Researcher: The target is a DUF2267 domain-containing protein from Nostocales, and residues are numbered sequentially along each chain.

Target sequence: MEYEQFLDAASQLPFIPDRETADAAVKAVLGILASKLDEEQAHQLTDNLPEPLNYQRLHSHQARKLPISADEYIAVICEQFKLDDIQASELIQETLRVTKEAVKDKIQELTSRLPADWSALIEAA

Starting antibody Fv: VH: EVHLVESGGGLVQPGRSLRLSCAASGFTFSDYAMHWVRQAPGKGLEWVSDITDTGSRTGYADSVKGRFTVSRDNAKNSLYLQMNSLRGEDTAIYYCAKAARIGGRSSNRLMDVWGQGTTVTVSS VL: DIQMTQSPILLSASVGDRVTITCRASQSVLSFLNWYQQRTNGSPRLLIYAASNLASGVPSRFSGSGSGTDFTLTINSLQPDDEADYYCQQILKSRQLTFGAGTRLEIK

Computed backbone of the complex, before any changes:
Amino acid sequence: MEYEQFLDAASQLPFIPDRETADAAVKAVLGILASKLDEEQAHQLTDNLPEPLNYQRLHSHQARKLPISADEYIAVICEQFKLDDIQASELIQETLRVTKEAVKDKIQELTSRLPADWSALIEAA
Amino acid sequence: EVHLVESGGGLVQPGRSLRLSCAASGFTFSDYAMHWVRQAPGKGLEWVSDITDTGSRTGYADSVKGRFTVSRDNAKNSLYLQMNSLRGEDTAIYYCAKAARIGGRSSNRLMDVWGQGTTVTVSS
Amino acid sequence: DIQMTQSPILLSASVGDRVTITCRASQSVLSFLNWYQQRTNGSPRLLIYAASNLASGVPSRFSGSGSGTDFTLTINSLQPDDEADYYCQQILKSRQLTFGAGTRLEIK
């Protein structure tokens, strides 16, 4: 799995205007997910992802899991990229689809400790 | 004015094929994802298929997967549904629908304009 | 797959009434639910998108609410032209944009 596959997936969305925006979007989507996971699960996620999607880049500076809901996740992406909630959900789900391909059977373990709202969002991808 | 006009419906025997068309006008067709939705007589709406603005990705309901193929020709402003191995349960009015625009951008999941439909009847 | 259950199946009301139609998803769809109207012999018309946003050209007597699994379409001050079938649709799960079975609204 190469990073270009993440950029290609994001770039297919009609509201992502260029490769630079695709790069920022993929990193934002996965950075929030990585920061929602505990430290062990965040390492499991990033260890299966291509550069530059590494733990140092994606994980927040907090020692604890980031306490946001799936709706707040969508809202952060809306604000950062000036999208509505349907568009932000499309960006998140497209990025997560490629992520699920990269982590394969580990996706079930990665989502096992997430609240129901997060699990619903990831499973729909 | 945005218009979608379906055609190609008719009476066919089970196991046969039909090709539906949807002619689009009044908007830049190549900027929007498109959908097929059907409605059996006296029944509700059933999503059938979608296709991205470029045609790079397609989706299908489980009931039609492997039998139906959605395609588009952006130069002709046309959407198509090739329906093979037709069954009685495929009898329905078939609508095409255009993805919506939110905040000046399209959304692949929101269907704001629908055609009048074309009727497919599959009967012995 | 996400299944959408509407109730009631049939609703009869008078002009001026306030009516509600409910939609339940088999699993959470967050706020990603649309409502459509279909008059007899007509094509579907988008009413509400993303649970609560009124579509362009739709009268303000229509409103939507809910999140997660339970959603409501409300029509205040029912008009004769509101006689129609109403459908919810989940839009969270891409490529499986499931509709409810519909609710028929009849005017007495």
């Amino acid at each position: 799995m190469e990073y270009e596959q993440f950029l290609d997936a994001a770039s297919q969305l009609p509201f992502i205007p260029d490769r630079e925006t695709a790069d920022a979007a993929v990193k934002a989507v996965l950075g929030i997910l990585a920061s929602k996971l505990d430290e062990e699960q965040a390492h499991q996620l990033t260890d299966n992802l291509p550069e530059p999607l590494n733990y140092q880049r994606l994980h927040s500076h907090q020692a604890r899991k980031l306490p946001i809901s799936a709706d707040e996740y969508i809202a952060v992406i809306c604000e950062q990229f000036k999208l509505d909630d349907i568009q932000a959900s499309e960006l998140i789900q497209e990025t997560l689809r490629v992520t699920k391909e990269a982590v394969k059977d580990k996706i079930q373990e990665l989502t096992s400790r997430l609240p129901a709202d997060w699990s619903a969002l990831i499973e729909a991808a | 004015e945005v218009h979608l006009v379906e055609s190609g419906g008719g009476l066919v025997q089970p196991g046969r094929s039909l090709r539906l068309s949807c002619a689009a006008s009044g908007f830049t067709f190549s900027d929007y994802a498109m959908h097929w939705v059907r409605q059996a007589p006296g029944k509700g709406l059933e999503w059938v298929s979608d296709i991205t603005d470029t045609g790079s990705r397609t989706g299908y309901a489980d009931s039609v997967k492997g039998r139906f193929t959605v395609s588009r020709d952006n130069a002709k402003n046309s959407l198509y549904l090739q329906m093979n191995s037709l069954r009685g349960e495929d009898t329905a009015i078939y609508y095409c629908a255009k993805a919506a625009r939110i905040g000046g951008r399209s959304s692949n999941r929101l269907m704001d304009v629908w055609g009048q439909g074309t009727t497919v009847t599959v009967s012995s | 797959d996400i299944q959408m259950t509407q109730s009631p199946i049939l609703l009869s009301a008078s002009v001026g009434d306030r009516v509600t139609i409910t939609c339940r998803a088999s699993q959470s769809v967050l706020s990603f639910l649309n409502w459509y109207q279909q008059r007899t012999n007509g094509s579907p018309r988008l009413l509400i998108y993303a649970a609560s946003n009124l579509a362009s050209g739709v009268p303000s007597r229509f409103s939507g609410s809910g999140s997660g699994t339970d959603f409501t379409l409300t029509i205040n001050s029912l008009q004769p032209d509101d006689e129609a079938d109403y459908y919810c649709q989940q839009i969270l799960k891409s490529r499986q944009l499931t509709f409810g079975a519909g609710t028929r609204l009849e005017i007495k």

Modeller: Every structure and effect described here comes from computational prediction, not measurement.

Researcher: Up, down or flat: predicted binding after heavy-chain Arg57Asp + light-chain Phe32Met?

Modeller: Flat. Arg57, in CDR-H2, forms a salt bridge with target Glu94 but also lies against the like-charged Arg97. Aspartate keeps no steady contact, so an attraction and a repulsion may disappear together. In CDR-L1, Phe32 covers target Ile74, Asp85, Ile86 and Ser89, while methionine keeps only Ile86 and Ser89. The starting design remains the incumbent, the best so far.

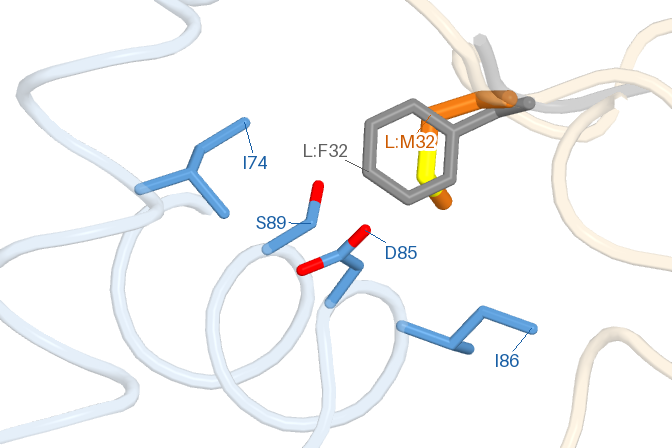
Light-chain Phe32Met beside target Ile74, Asp85, Ile86 and Ser89, with the old side chain gray, the new one orange and target residues blue. Each close-up shows one of several predicted models, with close polar atoms joined by dashes; the text goes by what most predictions agree on, which may be fewer bonds.

Researcher: Is the heavy-chain Ser106Asp + light-chain Leu30Met variant predicted to bind more strongly?

Modeller: No, it appears to bind more weakly. In CDR-H3, Ser106 only grazes the target, whereas Asp106 makes a backbone hydrogen bond to target Gln87. However, heavy-chain Ile102 loses its own bond to Gln87 and its packing on target Asp84. Light-chain residue 30, in CDR-L1, moves from target Asp117 to Ala70, Asp71 and Ile74. Either substitution could be responsible, and neither is kept.

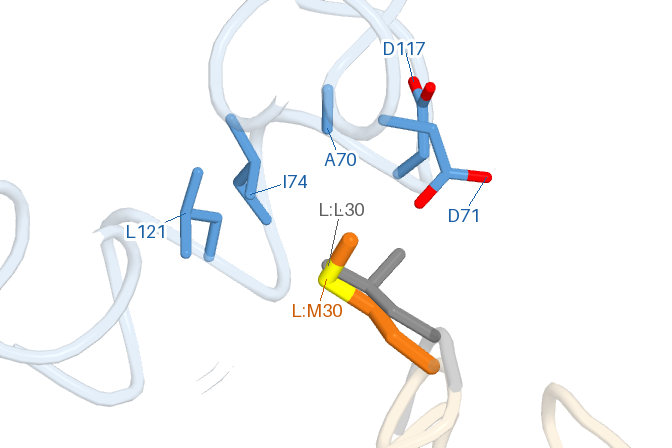
Light-chain Leu30Met with target Ala70, Asp71, Ile74, Asp117 and Leu121.

Researcher: Sort heavy-chain Gly103Asn + light-chain Lys93Ser into one of three bins: stronger binder, weaker binder or no change.

Modeller: Stronger binder, as modelled. Gly103 in CDR-H3 has no steady contact, while asparagine brushes target Leu83, Asp84 and Gln87. In CDR-L3, serine keeps lysine's packing on target Ala124 and adds a hydrogen bond to its backbone. A short polar side chain may fit better near the end of the target chain. The pair is carried forward, even though heavy-chain Arg109 loses its salt bridge to target Glu90.

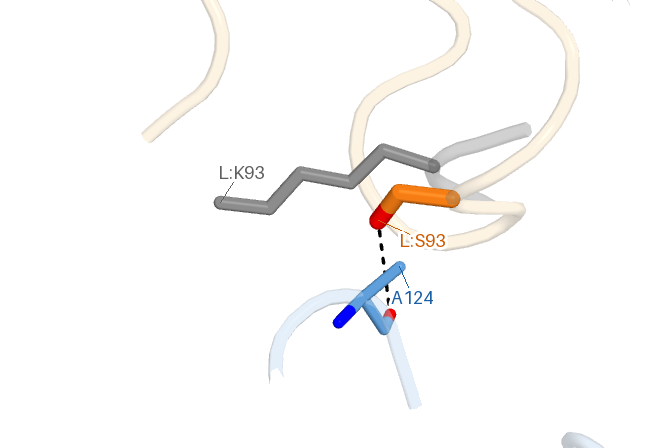
Light-chain Lys93Ser next to target Ala124.

Researcher: Does heavy-chain Arg105Tyr + heavy-chain Leu110Ile do anything to binding?

Modeller: Yes, it is predicted to strengthen it. Both sit in CDR-H3. Arg105 rests on target Phe15, and tyrosine extends that contact to Pro14. An aromatic ring plausibly suits this nonpolar stretch of loop. Residue 110 lies against target Ile86 as either leucine or isoleucine. The credit cannot be divided, and both join the incumbent.

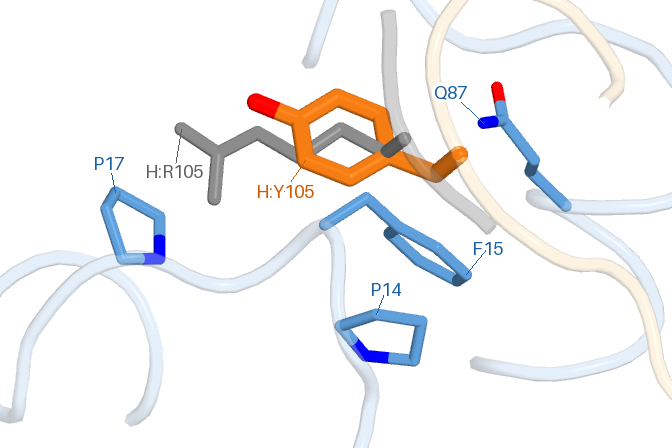
Heavy-chain Arg105Tyr with target Pro14, Phe15, Pro17 and Gln87.

Researcher: Heavy-chain Ser56Gly + heavy-chain Tyr105Ser: is predicted binding up, down or flat?

Modeller: Down, by a lot. Residue 56 in CDR-H2 hardly reaches target Gln12 either way. Ser105 gives up the packing on target Pro14 and Phe15 and just skims Gln87, while heavy-chain Arg109 and light-chain Tyr49 leave target Ile86. Heavy-chain Thr52 and Thr54 gain hydrogen bonds to Gln12, apparently too little to compensate. Losing the ring is the likelier cause, though it is not isolated. The incumbent stays.

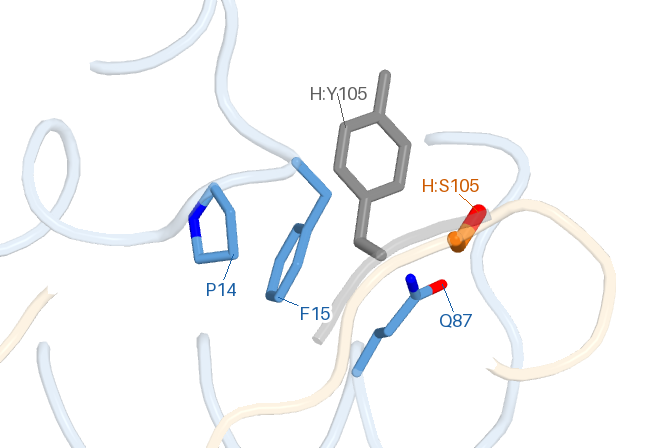
Heavy-chain Tyr105Ser with target Pro14, Phe15 and Gln87.

Researcher: Is light-chain Leu30Asn expected to bind more strongly?

Modeller: No, it appears to bind far more weakly. In the incumbent, Leu30 packs against target Ala70 and Asp117. Asparagine makes only glancing contact with those two, Asp71 and Leu121. The effect reaches the heavy chain, where Ile102 and Asn103 lose their hydrogen bonds to target Gln87. Leucine's nonpolar bulk may help seat the whole antibody, and it is retained.

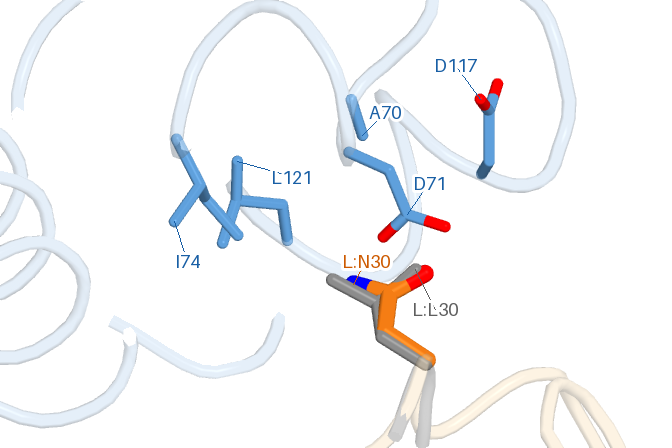
Light-chain Leu30Asn with target Ala70, Asp71, Ile74, Asp117 and Leu121.

Researcher: Which bin for heavy-chain Asn103Gly + light-chain Ser93Lys: stronger, weaker or no change?

Modeller: A much weaker predicted binder. This restores both starting residues. In the incumbent, Asn103 packs against target Asp84 and Gln87 and hydrogen-bonds to Gln87 and the Lys82 backbone. Glycine has no side chain to do that work. Lys93 still touches target Ala124, but light-chain Arg95 loses its bond to the target's Ala125 backbone. The result supports keeping Asn103 and Ser93 without separating their roles.

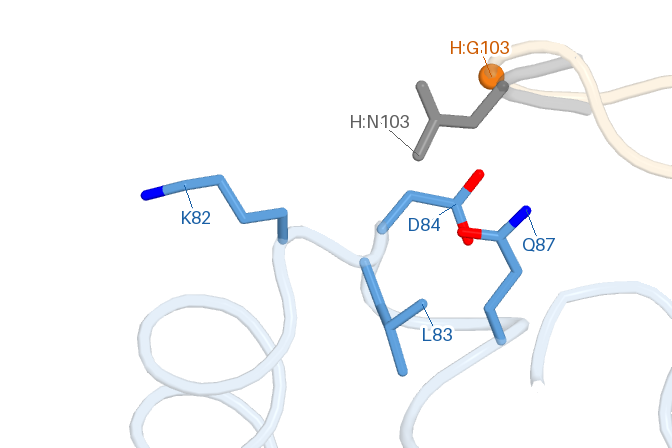
Heavy-chain Asn103Gly with target Lys82, Leu83, Asp84 and Gln87.

Researcher: Does heavy-chain Asp53Thr + light-chain Leu92Phe affect binding at all?

Modeller: Yes, it weakens it in the prediction. Residue 53 in CDR-H2 goes from no steady contact to grazing target Gln12. In CDR-L3, Phe92 keeps leucine's backbone hydrogen bond to target Gln93 and its packing on Ala120 and Ala124, and adds Leu121. Yet heavy-chain Ile102 and Asn103 lose their bonds to target Gln87. The rigid ring might shift the pose, though the threonine could also be responsible. Both are dropped.

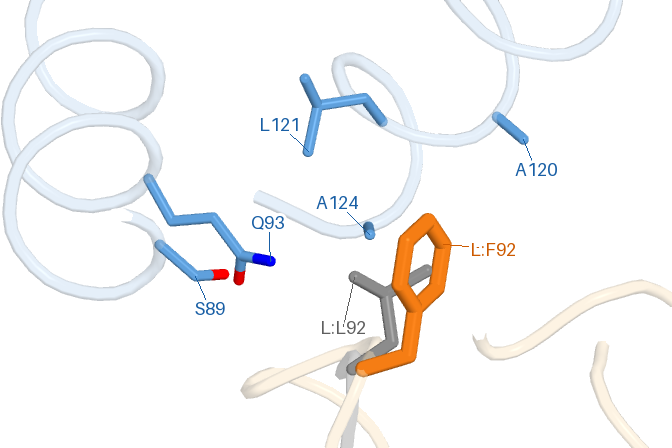
Light-chain Leu92Phe with target Ser89, Gln93, Ala120, Leu121 and Ala124.

Researcher: Up, down or flat for light-chain Leu92Met?

Modeller: Flat, by the prediction. Methionine reaches the same target residues as phenylalanine, including Leu121, but the heavy-chain bonds to target Gln87 survive. Light-chain Ser93 also regains its bond to the target's Ala124 backbone. A flexible nonpolar side chain seems tolerated here, though the extra contacts bring no clear benefit. Leu92 stays.

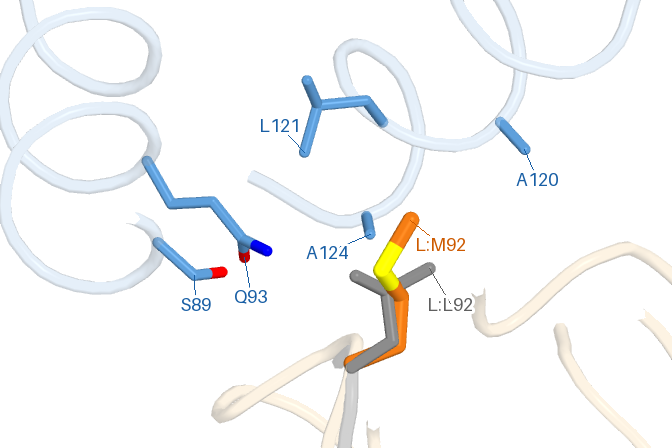
Light-chain Leu92Met with target Ser89, Gln93, Ala120, Leu121 and Ala124.

Researcher: Is the light-chain Ser93Lys + light-chain Arg95Pro variant predicted to bind more strongly?

Modeller: No, more weakly. Lys93 packs on target Ala124, as serine does. Arg95, also in CDR-L3, hydrogen-bonds to the backbone of target Ala125 while sitting near the like-charged Lys100. Proline removes that possible repulsion but makes no lasting contact, and it may constrain the loop. Light-chain Tyr49 also loses target Ile86. The cost could come from either substitution, and the incumbent is unchanged.

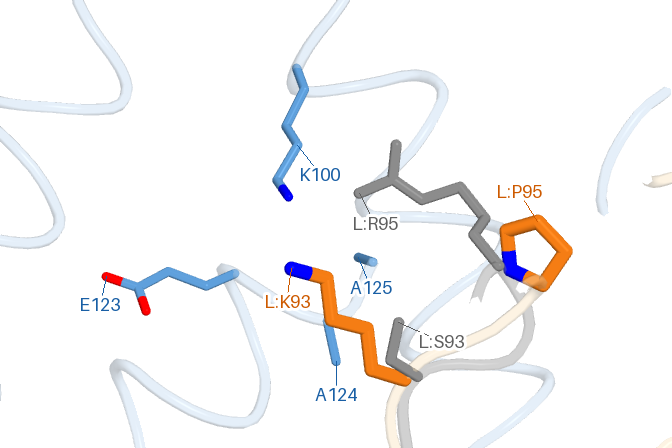
Light-chain Arg95Pro and Ser93Lys with target Lys100, Glu123, Ala124 and Ala125.

Researcher: Stronger, weaker or no change: where does heavy-chain Arg109Val + light-chain Leu30Arg fall?

Modeller: Far weaker, as computed. In the incumbent, Arg109 in CDR-H3 lies against target Ile86 and Glu90, and Leu30 against target Ala70 and Asp117. The variant cannot be placed reliably on the target, so its contacts offer no explanation. A long charged residue at 30 may be unsuitable, which would fit the asparagine result, but valine may contribute too. Neither is kept.

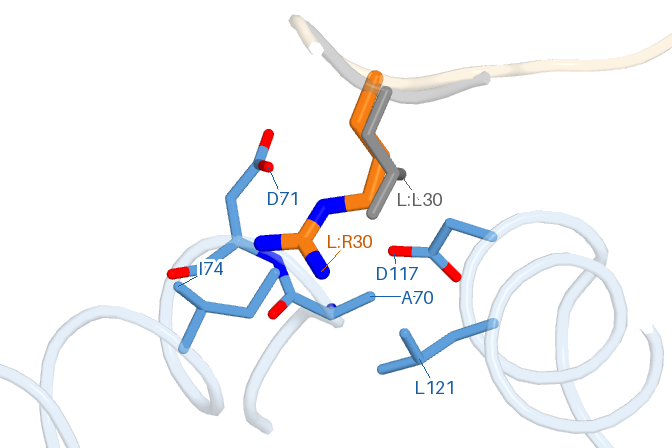
Light-chain Leu30Arg, with the variant laid onto the incumbent's pose, near target Ala70, Asp71, Ile74, Asp117 and Leu121.

Researcher: Does heavy-chain Arg109Ile on its own do anything to binding?

Modeller: Yes, it strengthens predicted binding. Isoleucine packs against the same target residues, Ile86 and Glu90. Arginine has no salt bridge there in the incumbent, so a compact nonpolar side chain may do the packing better. Heavy-chain Ile102 now joins in on Ile86, and heavy-chain Asn108 makes a backbone hydrogen bond to Glu90. Light-chain Gln27 gains a bond to the target's Ala120 backbone, while light-chain Leu92 loses Ala120 and its bond to target Gln93. Ile109 is carried forward.

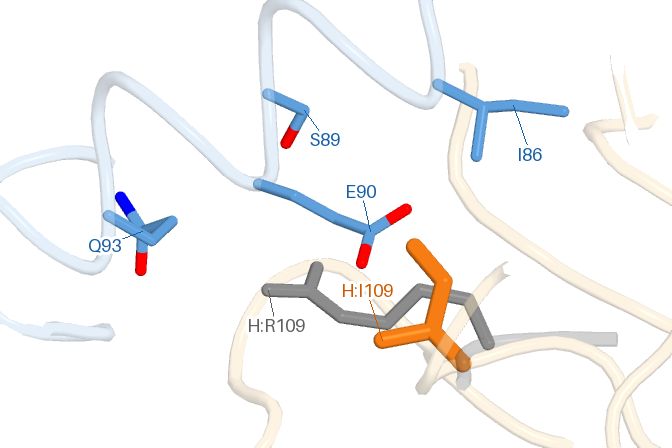
Heavy-chain Arg109Ile with target Ile86, Ser89, Glu90 and Gln93.

Researcher: And predicted binding after heavy-chain Ser107Ile: up, down or flat?

Modeller: Sharply down. Ser107 in CDR-H3 hydrogen-bonds to target Glu90, which the isoleucine side chain cannot do. No trustworthy pose emerges for the variant, so the reason is an inference: a bulky nonpolar group may both remove the carboxylate's partner and crowd the loop. Serine stays.

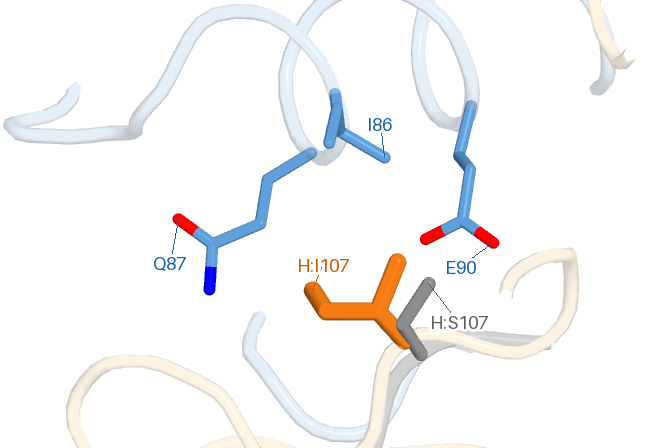
Heavy-chain Ser107Ile with target Ile86, Gln87 and Glu90.

Researcher: Is light-chain Ala50Gly predicted to bind more strongly?

Modeller: No, it appears comparable. The methyl group of Ala50, in CDR-L2, rests on target Ile86, and glycine leaves only a faint contact. Heavy-chain Ile102 also slips off Ile86. Several other side chains surround that residue, which may explain the tolerance. The incumbent keeps alanine.

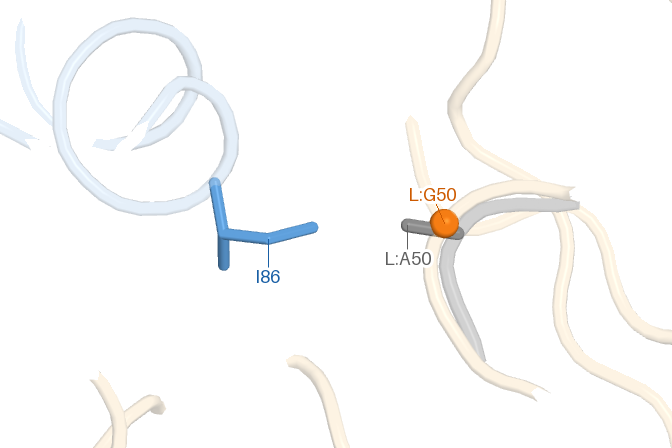
Light-chain Ala50Gly beside target Ile86.

Researcher: Sort light-chain Ser93Lys alone: stronger binder, weaker binder or no change?

Modeller: A far weaker binder in the prediction. Lysine still packs on target Ala124 but loses the hydrogen bond that serine makes to its backbone in this incumbent. Meanwhile, heavy-chain Asn103 loses its packing on target Asp84 and Gln87, and heavy-chain Ile102 leaves Ile86. This isolates position 93 and suggests that a long charged side chain there disturbs the wider fit. Serine is retained.

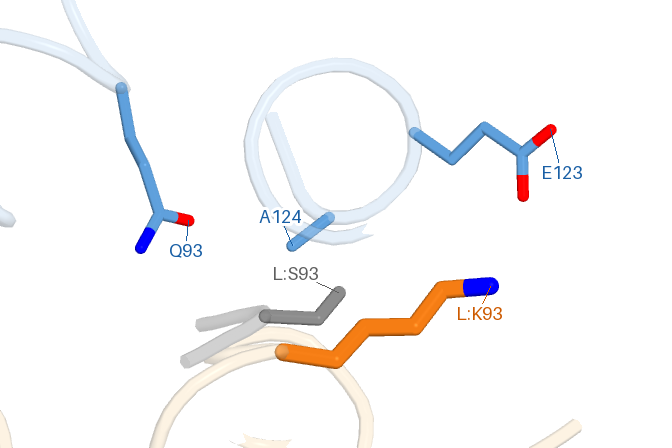
Light-chain Ser93Lys with target Gln93, Glu123 and Ala124.

Researcher: Which design is best overall?

Modeller: The one carrying heavy-chain Gly103Asn + Arg105Tyr + Arg109Ile + Leu110Ile and light-chain Lys93Ser. It has a confidently modelled interface and is predicted to bind far better than the starting design.

Final sequence: VH: EVHLVESGGGLVQPGRSLRLSCAASGFTFSDYAMHWVRQAPGKGLEWVSDITDTGSRTGYADSVKGRFTVSRDNAKNSLYLQMNSLRGEDTAIYYCAKAARINGYSSNIIMDVWGQGTTVTVSS VL: DIQMTQSPILLSASVGDRVTITCRASQSVLSFLNWYQQRTNGSPRLLIYAASNLASGVPSRFSGSGSGTDFTLTINSLQPDDEADYYCQQILSSRQLTFGAGTRLEIK

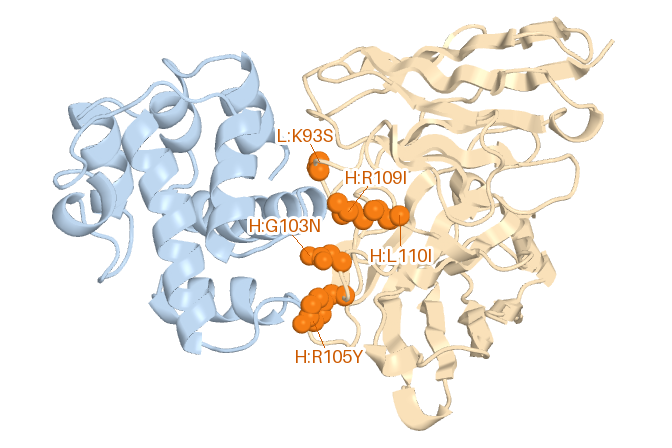
The whole final complex, with the target pale blue, the binder pale orange and side chains that differ from the start as orange spheres.

Researcher: What does this target want from a binder?

Modeller: The predictions favor nonpolar packing around target Ile86, supplied by heavy-chain Ile102, Ile109 and Ile110 and light-chain Phe32, Tyr49 and Ala50. Beside that patch they favor small polar partners: heavy-chain Asn103 for target Gln87 and heavy-chain Ser107 for target Glu90. At the edges, they favor an aromatic heavy-chain 105 against target Pro14 and Phe15, leucine at light-chain 30 near target Ala70, leucine or methionine at light-chain 92, and serine at light-chain 93 for the target's Ala124 backbone.

The clearest things to avoid are asparagine at light-chain 30, lysine at light-chain 93 and isoleucine at heavy-chain 107, each very costly alone. Evidence from paired substitutions is less certain, but it argues against shrinking heavy-chain 103 or 105 and against losing light-chain Arg95's hold on the end of the target chain.